Side-chain changes in a nanobody against a bS18 acetyltransferase

The nanobody covers a patch of strands, loops and flanking helices on the [ribosomal protein bS18]-alanine N-acetyltransferase of Neisseriaceae. The structures and outcomes described here reflect how a structure prediction model sees the interface, and none comes from an experiment.

Target sequence: MKTNRLAQPNDLADLQRIDTQSNPSAWTAAHFEAACTSPHDTVLVLQQQQHIVAFIVWQTVCDEMELHLIATDTAYRQQGCASALIEHMLHVAHQQNIARIFLEVRQSNHAAQQLYAKHGFVHIATRKNYYSNGENAWIMERLC

Starting nanobody: EVQLVESGGGLVQAGGSLRLSCVASGIDIEYATLAWYRQPPGNERDWVATIGNMGTKYADSVKGRFTVSRDNAKNTLYLQMNSLEPEDTATYYCWDRFYTIWGQGTLVTVSS

Numbering runs sequentially along each chain and follows no antibody scheme. Initially, the nanobody's CDR2 lies against target Q8, P9, L12, C36 and T37, while CDR3 reaches from the target loop around P39 across strand residues L6 and L44 to the helix carrying H88 and V92. Each trial changes the reference, meaning the best design so far, and is compared with it. Residues belong to the nanobody unless marked as the target's.

Trial 1. T100→G removes a CDR3 side chain that rests on target V92. Predicted affinity is much higher, and this design becomes the reference. G100 only grazes target V92, Q95 and Q96, but W95 now meets target Q96, I101 meets target Q95, and the F98 backbone hydrogen-bonds to target H88. Y31 loses its backbone hydrogen bond to target Q8, and N53 eases off target P9. Glycine's small size and flexibility probably let the surrounding loop settle against the helix.

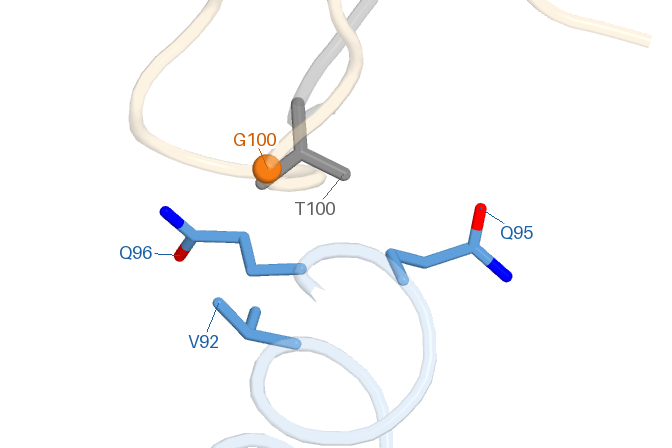
T100→G beside target V92, Q95 and Q96, with the old side chain gray, the new residue orange and target residues blue. The close-ups each come from a single predicted structure, whose polar contacts are dashed; the discussion ignores those that don't recur across predictions.

Trial 2. F98→Y, Y99→W and G100→D alter consecutive CDR3 positions. F98 sits against target N4, R5, L6, L44 and H88, while the other two skim the helix around target V92. The variant is predicted to bind much worse. It has no reliable placement on the target, so contacts cannot show which change is responsible.

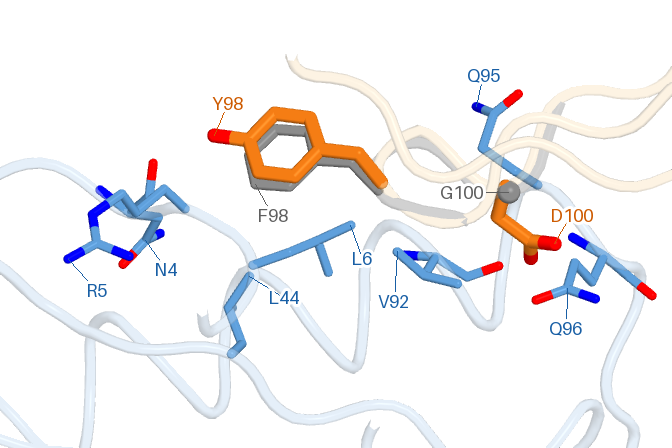
F98→Y and G100→D, overlaid on the reference pose near target L6, L44 and V92.

Trial 3. M54→G strips CDR2 of a side chain that touches target Q8, P9, L12 and C36. The result is a predicted loss. G54 makes no lasting contact, and R97 loses its hydrogen bond to the backbone of target S38. The likely cost is leaving a largely nonpolar patch uncovered.

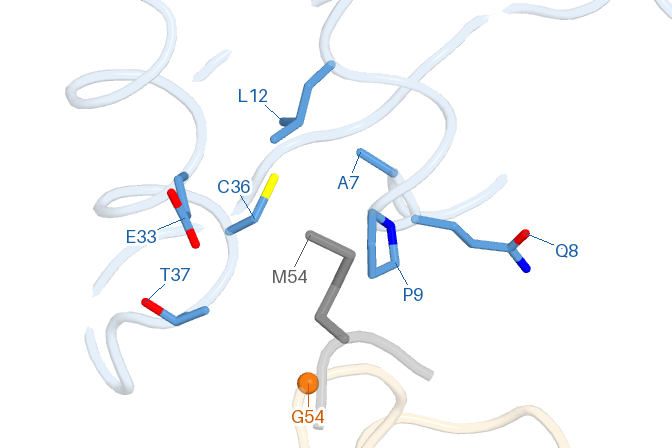
M54→G beside target Q8, P9, L12 and C36.

Trial 4. F98→Y, Y99→D and G100→W replace the phenylalanine lying on target L6 and L44 and the two residues brushing target V92 and Q95. Predicted affinity is much lower, and the model cannot place the nanobody with confidence. The tyrosine shared with trial 2 is a suspect, but it is never tested alone.

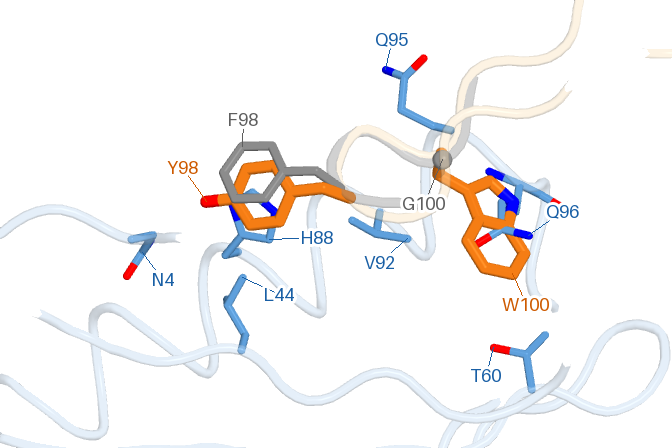
F98→Y and G100→W, overlaid on the reference pose near target L44, H88 and V92.

Trial 5. K57→Y in CDR2 accompanies R97→K and F98→I in CDR3. K57 touches target T37, and F98 covers the target strands. R97 lies against target L6 and T42 and hydrogen-bonds to the backbone of target S38, P39 and D41. Together the changes are predicted to impair binding greatly, leaving no dependable pose. Disturbing two neighboring CDR3 anchors at once is a plausible cause.

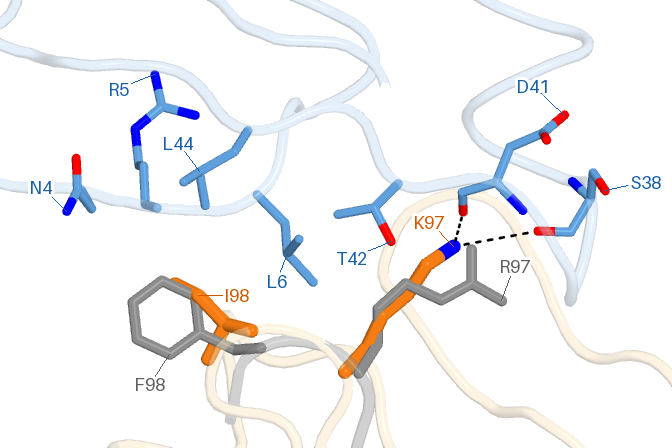
R97→K and F98→I with target L6, S38, D41, T42 and L44.

Trial 6. N53→W and M54→L in CDR2 join R97→K. N53 lightly touches target Q8 and P9, M54 covers the patch around target L12, and R97 bonds to the target loop's backbone. A large predicted loss follows. W53 rests on target Q8, and L54 meets target P9, C36 and T37 but misses L12. K97 keeps the bonds to target S38 and D41 but lacks the one to P39. Lysine probably cannot reproduce arginine's broad fan of hydrogen bond donors, though the CDR2 changes may also contribute.

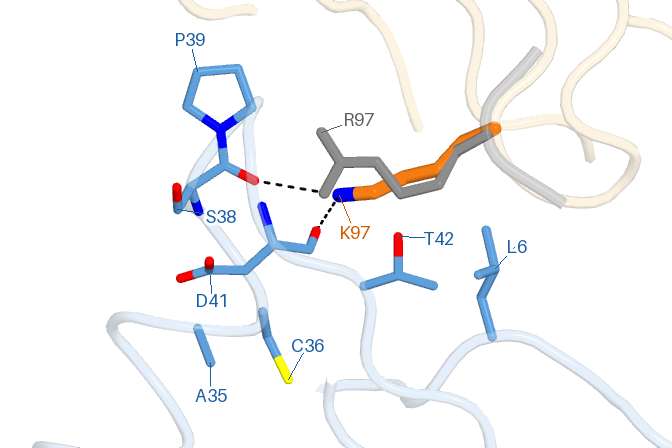
R97→K with target L6, S38, P39, D41 and T42.

Trial 7. I29→V, N53→G and Y99→H make one change in each CDR. I29 has no stable target contact, N53 grazes target Q8 and P9, and Y99 grazes target V92 and Q95. This variant is predicted to bind better and becomes the reference. V29 still makes no stable contact, G53 and H99 remain marginal, with H99 also brushing target H91, and T33 now leans on target L6. Smaller residues at the rim may allow a closer fit, but the contacts single out none of them.

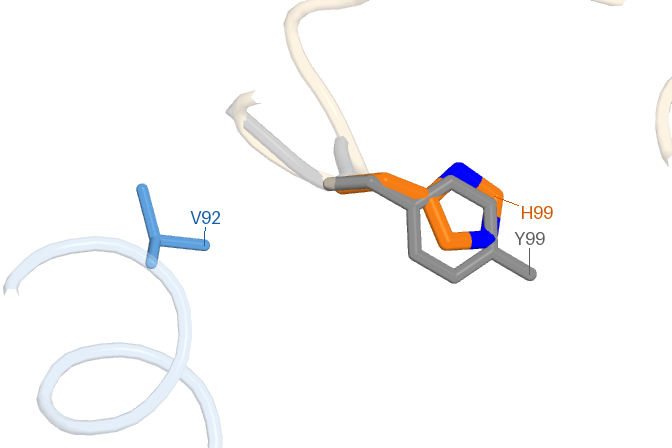
Y99→H beside target V92.

Trial 8. F98→W enlarges the ring that lies among target N4, R5, L6, L44 and H88. Predicted affinity is much lower, and no trustworthy pose emerges. Because this change stands alone, it shows that being aromatic is not enough here. The site probably fits a phenyl ring too closely to accept an indole.

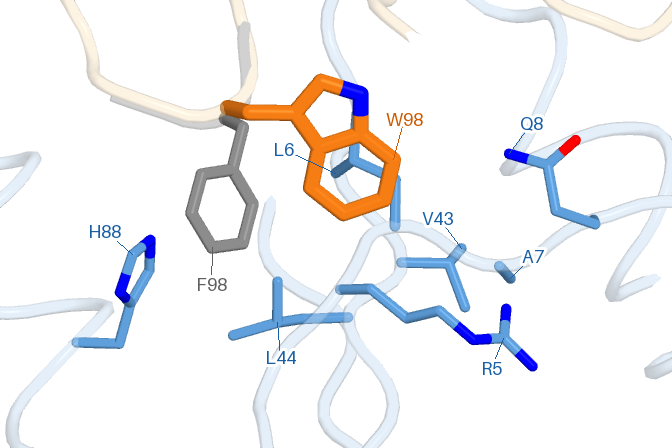
F98→W, overlaid on the reference pose near target R5, L6, L44 and H88.

Trial 9. G53→L adds a branched side chain where CDR2 just reaches target Q8 and P9. The design is predicted to bind much worse, and its placement is uncertain. Leucine may disfavor a loop shape that glycine allows. Bulk alone is an incomplete explanation, since tryptophan finds room here in trial 6, albeit in a design with a large predicted loss.

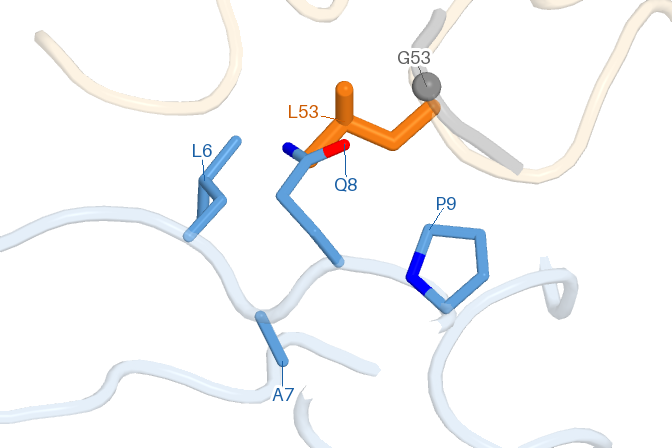
G53→L, overlaid on the reference pose near target L6, A7, Q8 and P9.

Trial 10. W95→Y shrinks the CDR3 aromatic that rests on target Q96. The change is predicted to impair binding. Y95 still meets target Q96, but R97 shifts onto target P39 and gives up both the packing and the hydrogen bond it has with target T42 in the reference. Tryptophan may therefore help hold the arginine in position.

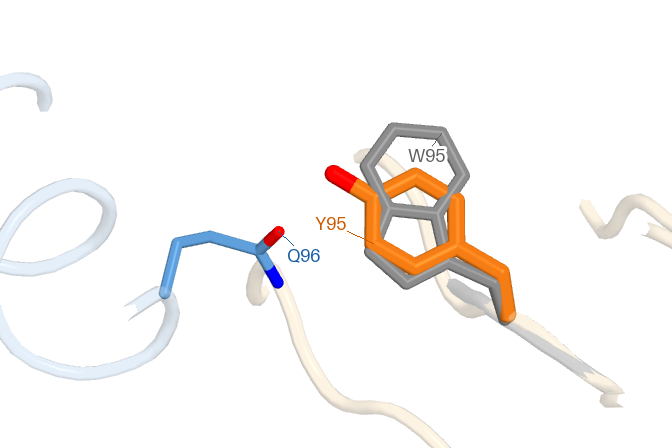
W95→Y beside target Q96.

Trial 11. F98→R puts a charged, flexible side chain in place of the ring on target L6, L44 and their neighbors. The predicted loss is large, and the model settles on no clear arrangement. A positive charge probably suits neither those leucines nor the nearby target R5, and arginine lacks the phenyl ring's compact shape.

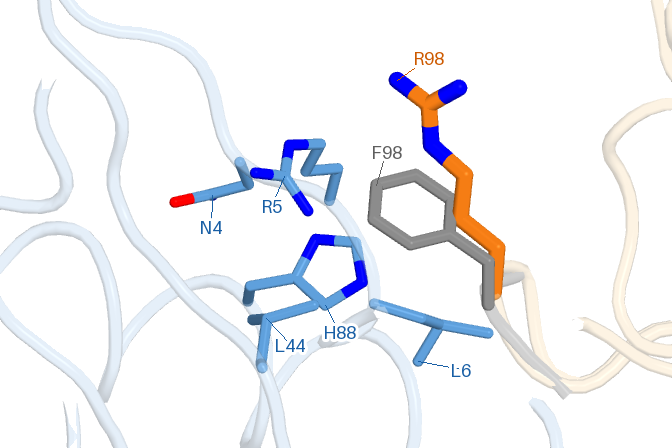
F98→R, overlaid on the reference pose near target N4, R5, L6, L44 and H88.

Trial 12. T33→D in CDR1 comes with G53→A and F98→G. T33 and F98 both touch target L6, while G53 skims target Q8 and P9. Predicted affinity is much lower, with no convincing pose. Removing the ring and setting a carboxylate beside a leucine could each be costly, but their effects cannot be separated from each other or from the alanine's.

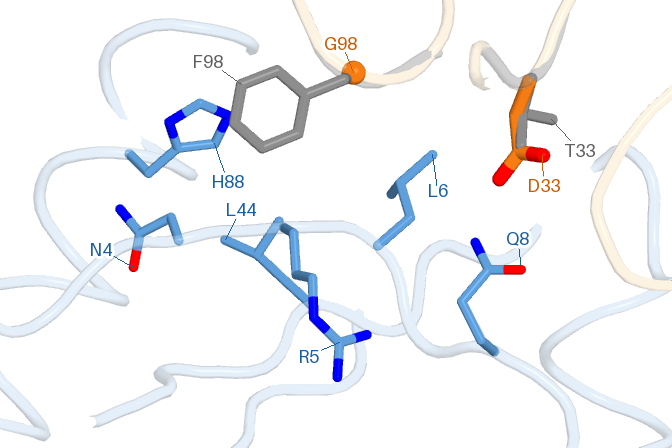
F98→G and T33→D, overlaid on the reference pose near target L6, Q8, L44 and H88.

Trial 13. M54→F places a ring where methionine currently touches target Q8, P9 and C36. This brings a predicted gain, and the variant becomes the reference. F54 keeps those contacts and adds target A7, L12, E33 and T37. Read alongside trial 3, this suggests that the patch rewards fuller coverage by a broad hydrophobic side chain.

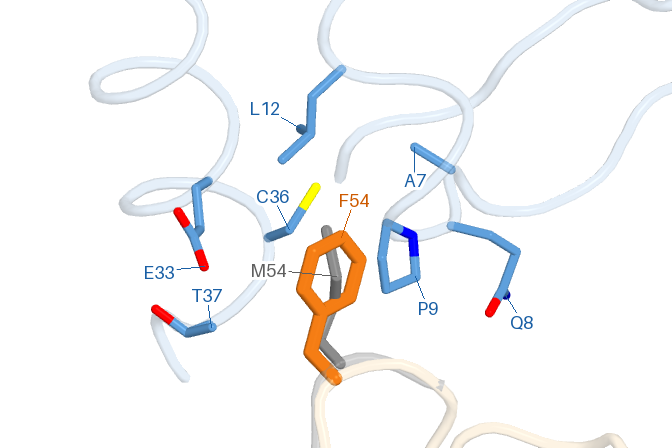
M54→F with target A7, Q8, P9, L12, E33, C36 and T37.

Trial 14. F54→I, F98→L and H99→R replace the ring near target P9 and C36, the ring on target L6 and L44, and a histidine brushing target H91, V92 and Q95. The combination is predicted to bind much worse and cannot be positioned reliably. Branched aliphatic side chains may be poor substitutes for flat rings, although the added charge could also matter.

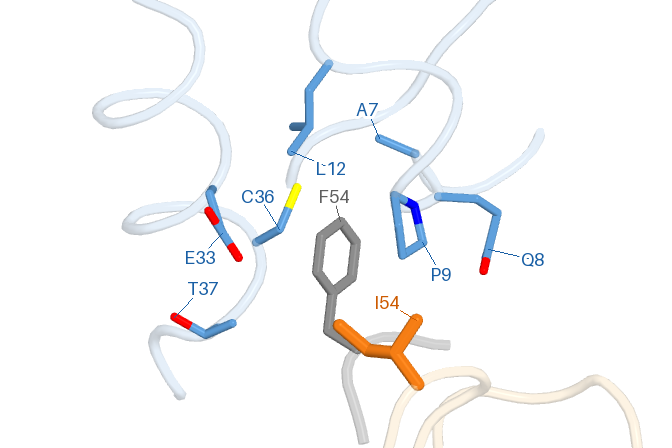
F54→I, overlaid on the reference pose near target P9, L12, E33 and C36.

Trial 15. G53→N and G100→T restore starting residues, alongside R97→K. The glycines sit lightly near target P9 and V92, respectively, while R97 bonds to target T42 and the backbone of target S38, P39 and D41. The outcome is a large predicted loss. N53 and T100 press on target P9 and V92, and K97 retains hydrogen bonds only to target S38 and D41. T33 leaves target L6, W95 leaves target Q96, and the F98 backbone bond to target H88 disappears. This looks like a reversal of trial 1, compounded by lysine's poorer hydrogen bonding.

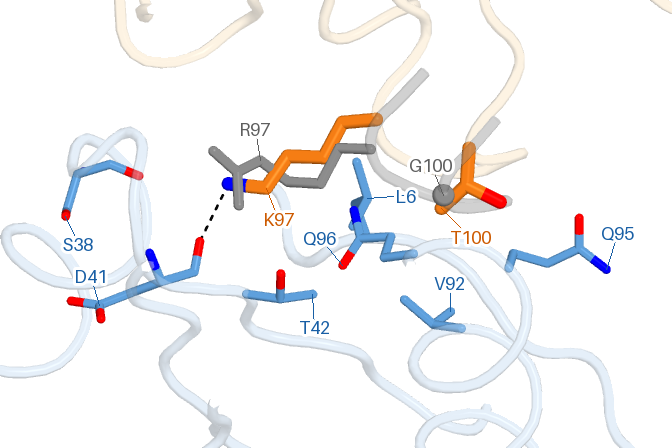
R97→K and G100→T with target S38, D41, T42, V92 and Q96.

The best design is that of trial 13, which carries I29→V, N53→G, M54→F, Y99→H and T100→G. Its interface is modelled with confidence, and its predicted affinity is much higher than the starting nanobody's.

Final nanobody: EVQLVESGGGLVQAGGSLRLSCVASGIDVEYATLAWYRQPPGNERDWVATIGGFGTKYADSVKGRFTVSRDNAKNTLYLQMNSLEPEDTATYYCWDRFHGIWGQGTLVTVSS

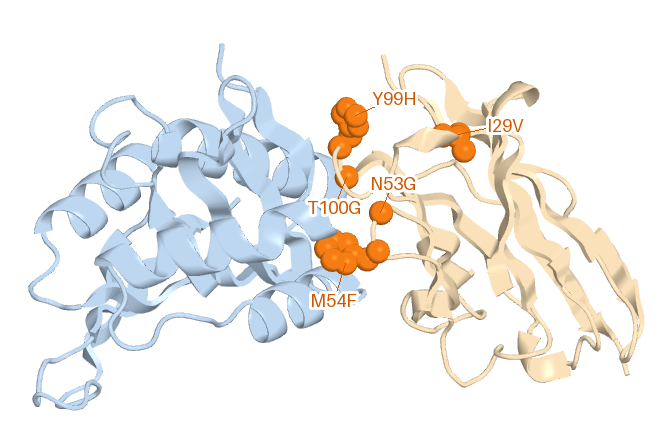
The whole final complex, with the target pale blue, the nanobody pale orange and side chains that differ from the start as orange spheres.

Against this target, the predictions favor three anchors: phenylalanine at 54 over target P9, L12 and C36; arginine at 97 bonding to target T42 and the backbone of target S38, P39 and D41; and phenylalanine at 98 on target L6 and L44. They also favor glycine at 100, which appears to bring W95 and I101 against the target helix, and tryptophan over tyrosine at 95. Support comes from T33 on target L6, K57 on target T37, and framework Y37 and W47 at target P39.

The predictions argue against tryptophan or arginine at 98, leucine at 53, glycine at 54 and threonine at 100. Lysine at 97 and the other replacements tried at 98 also look unfavorable, though they appear only alongside other changes.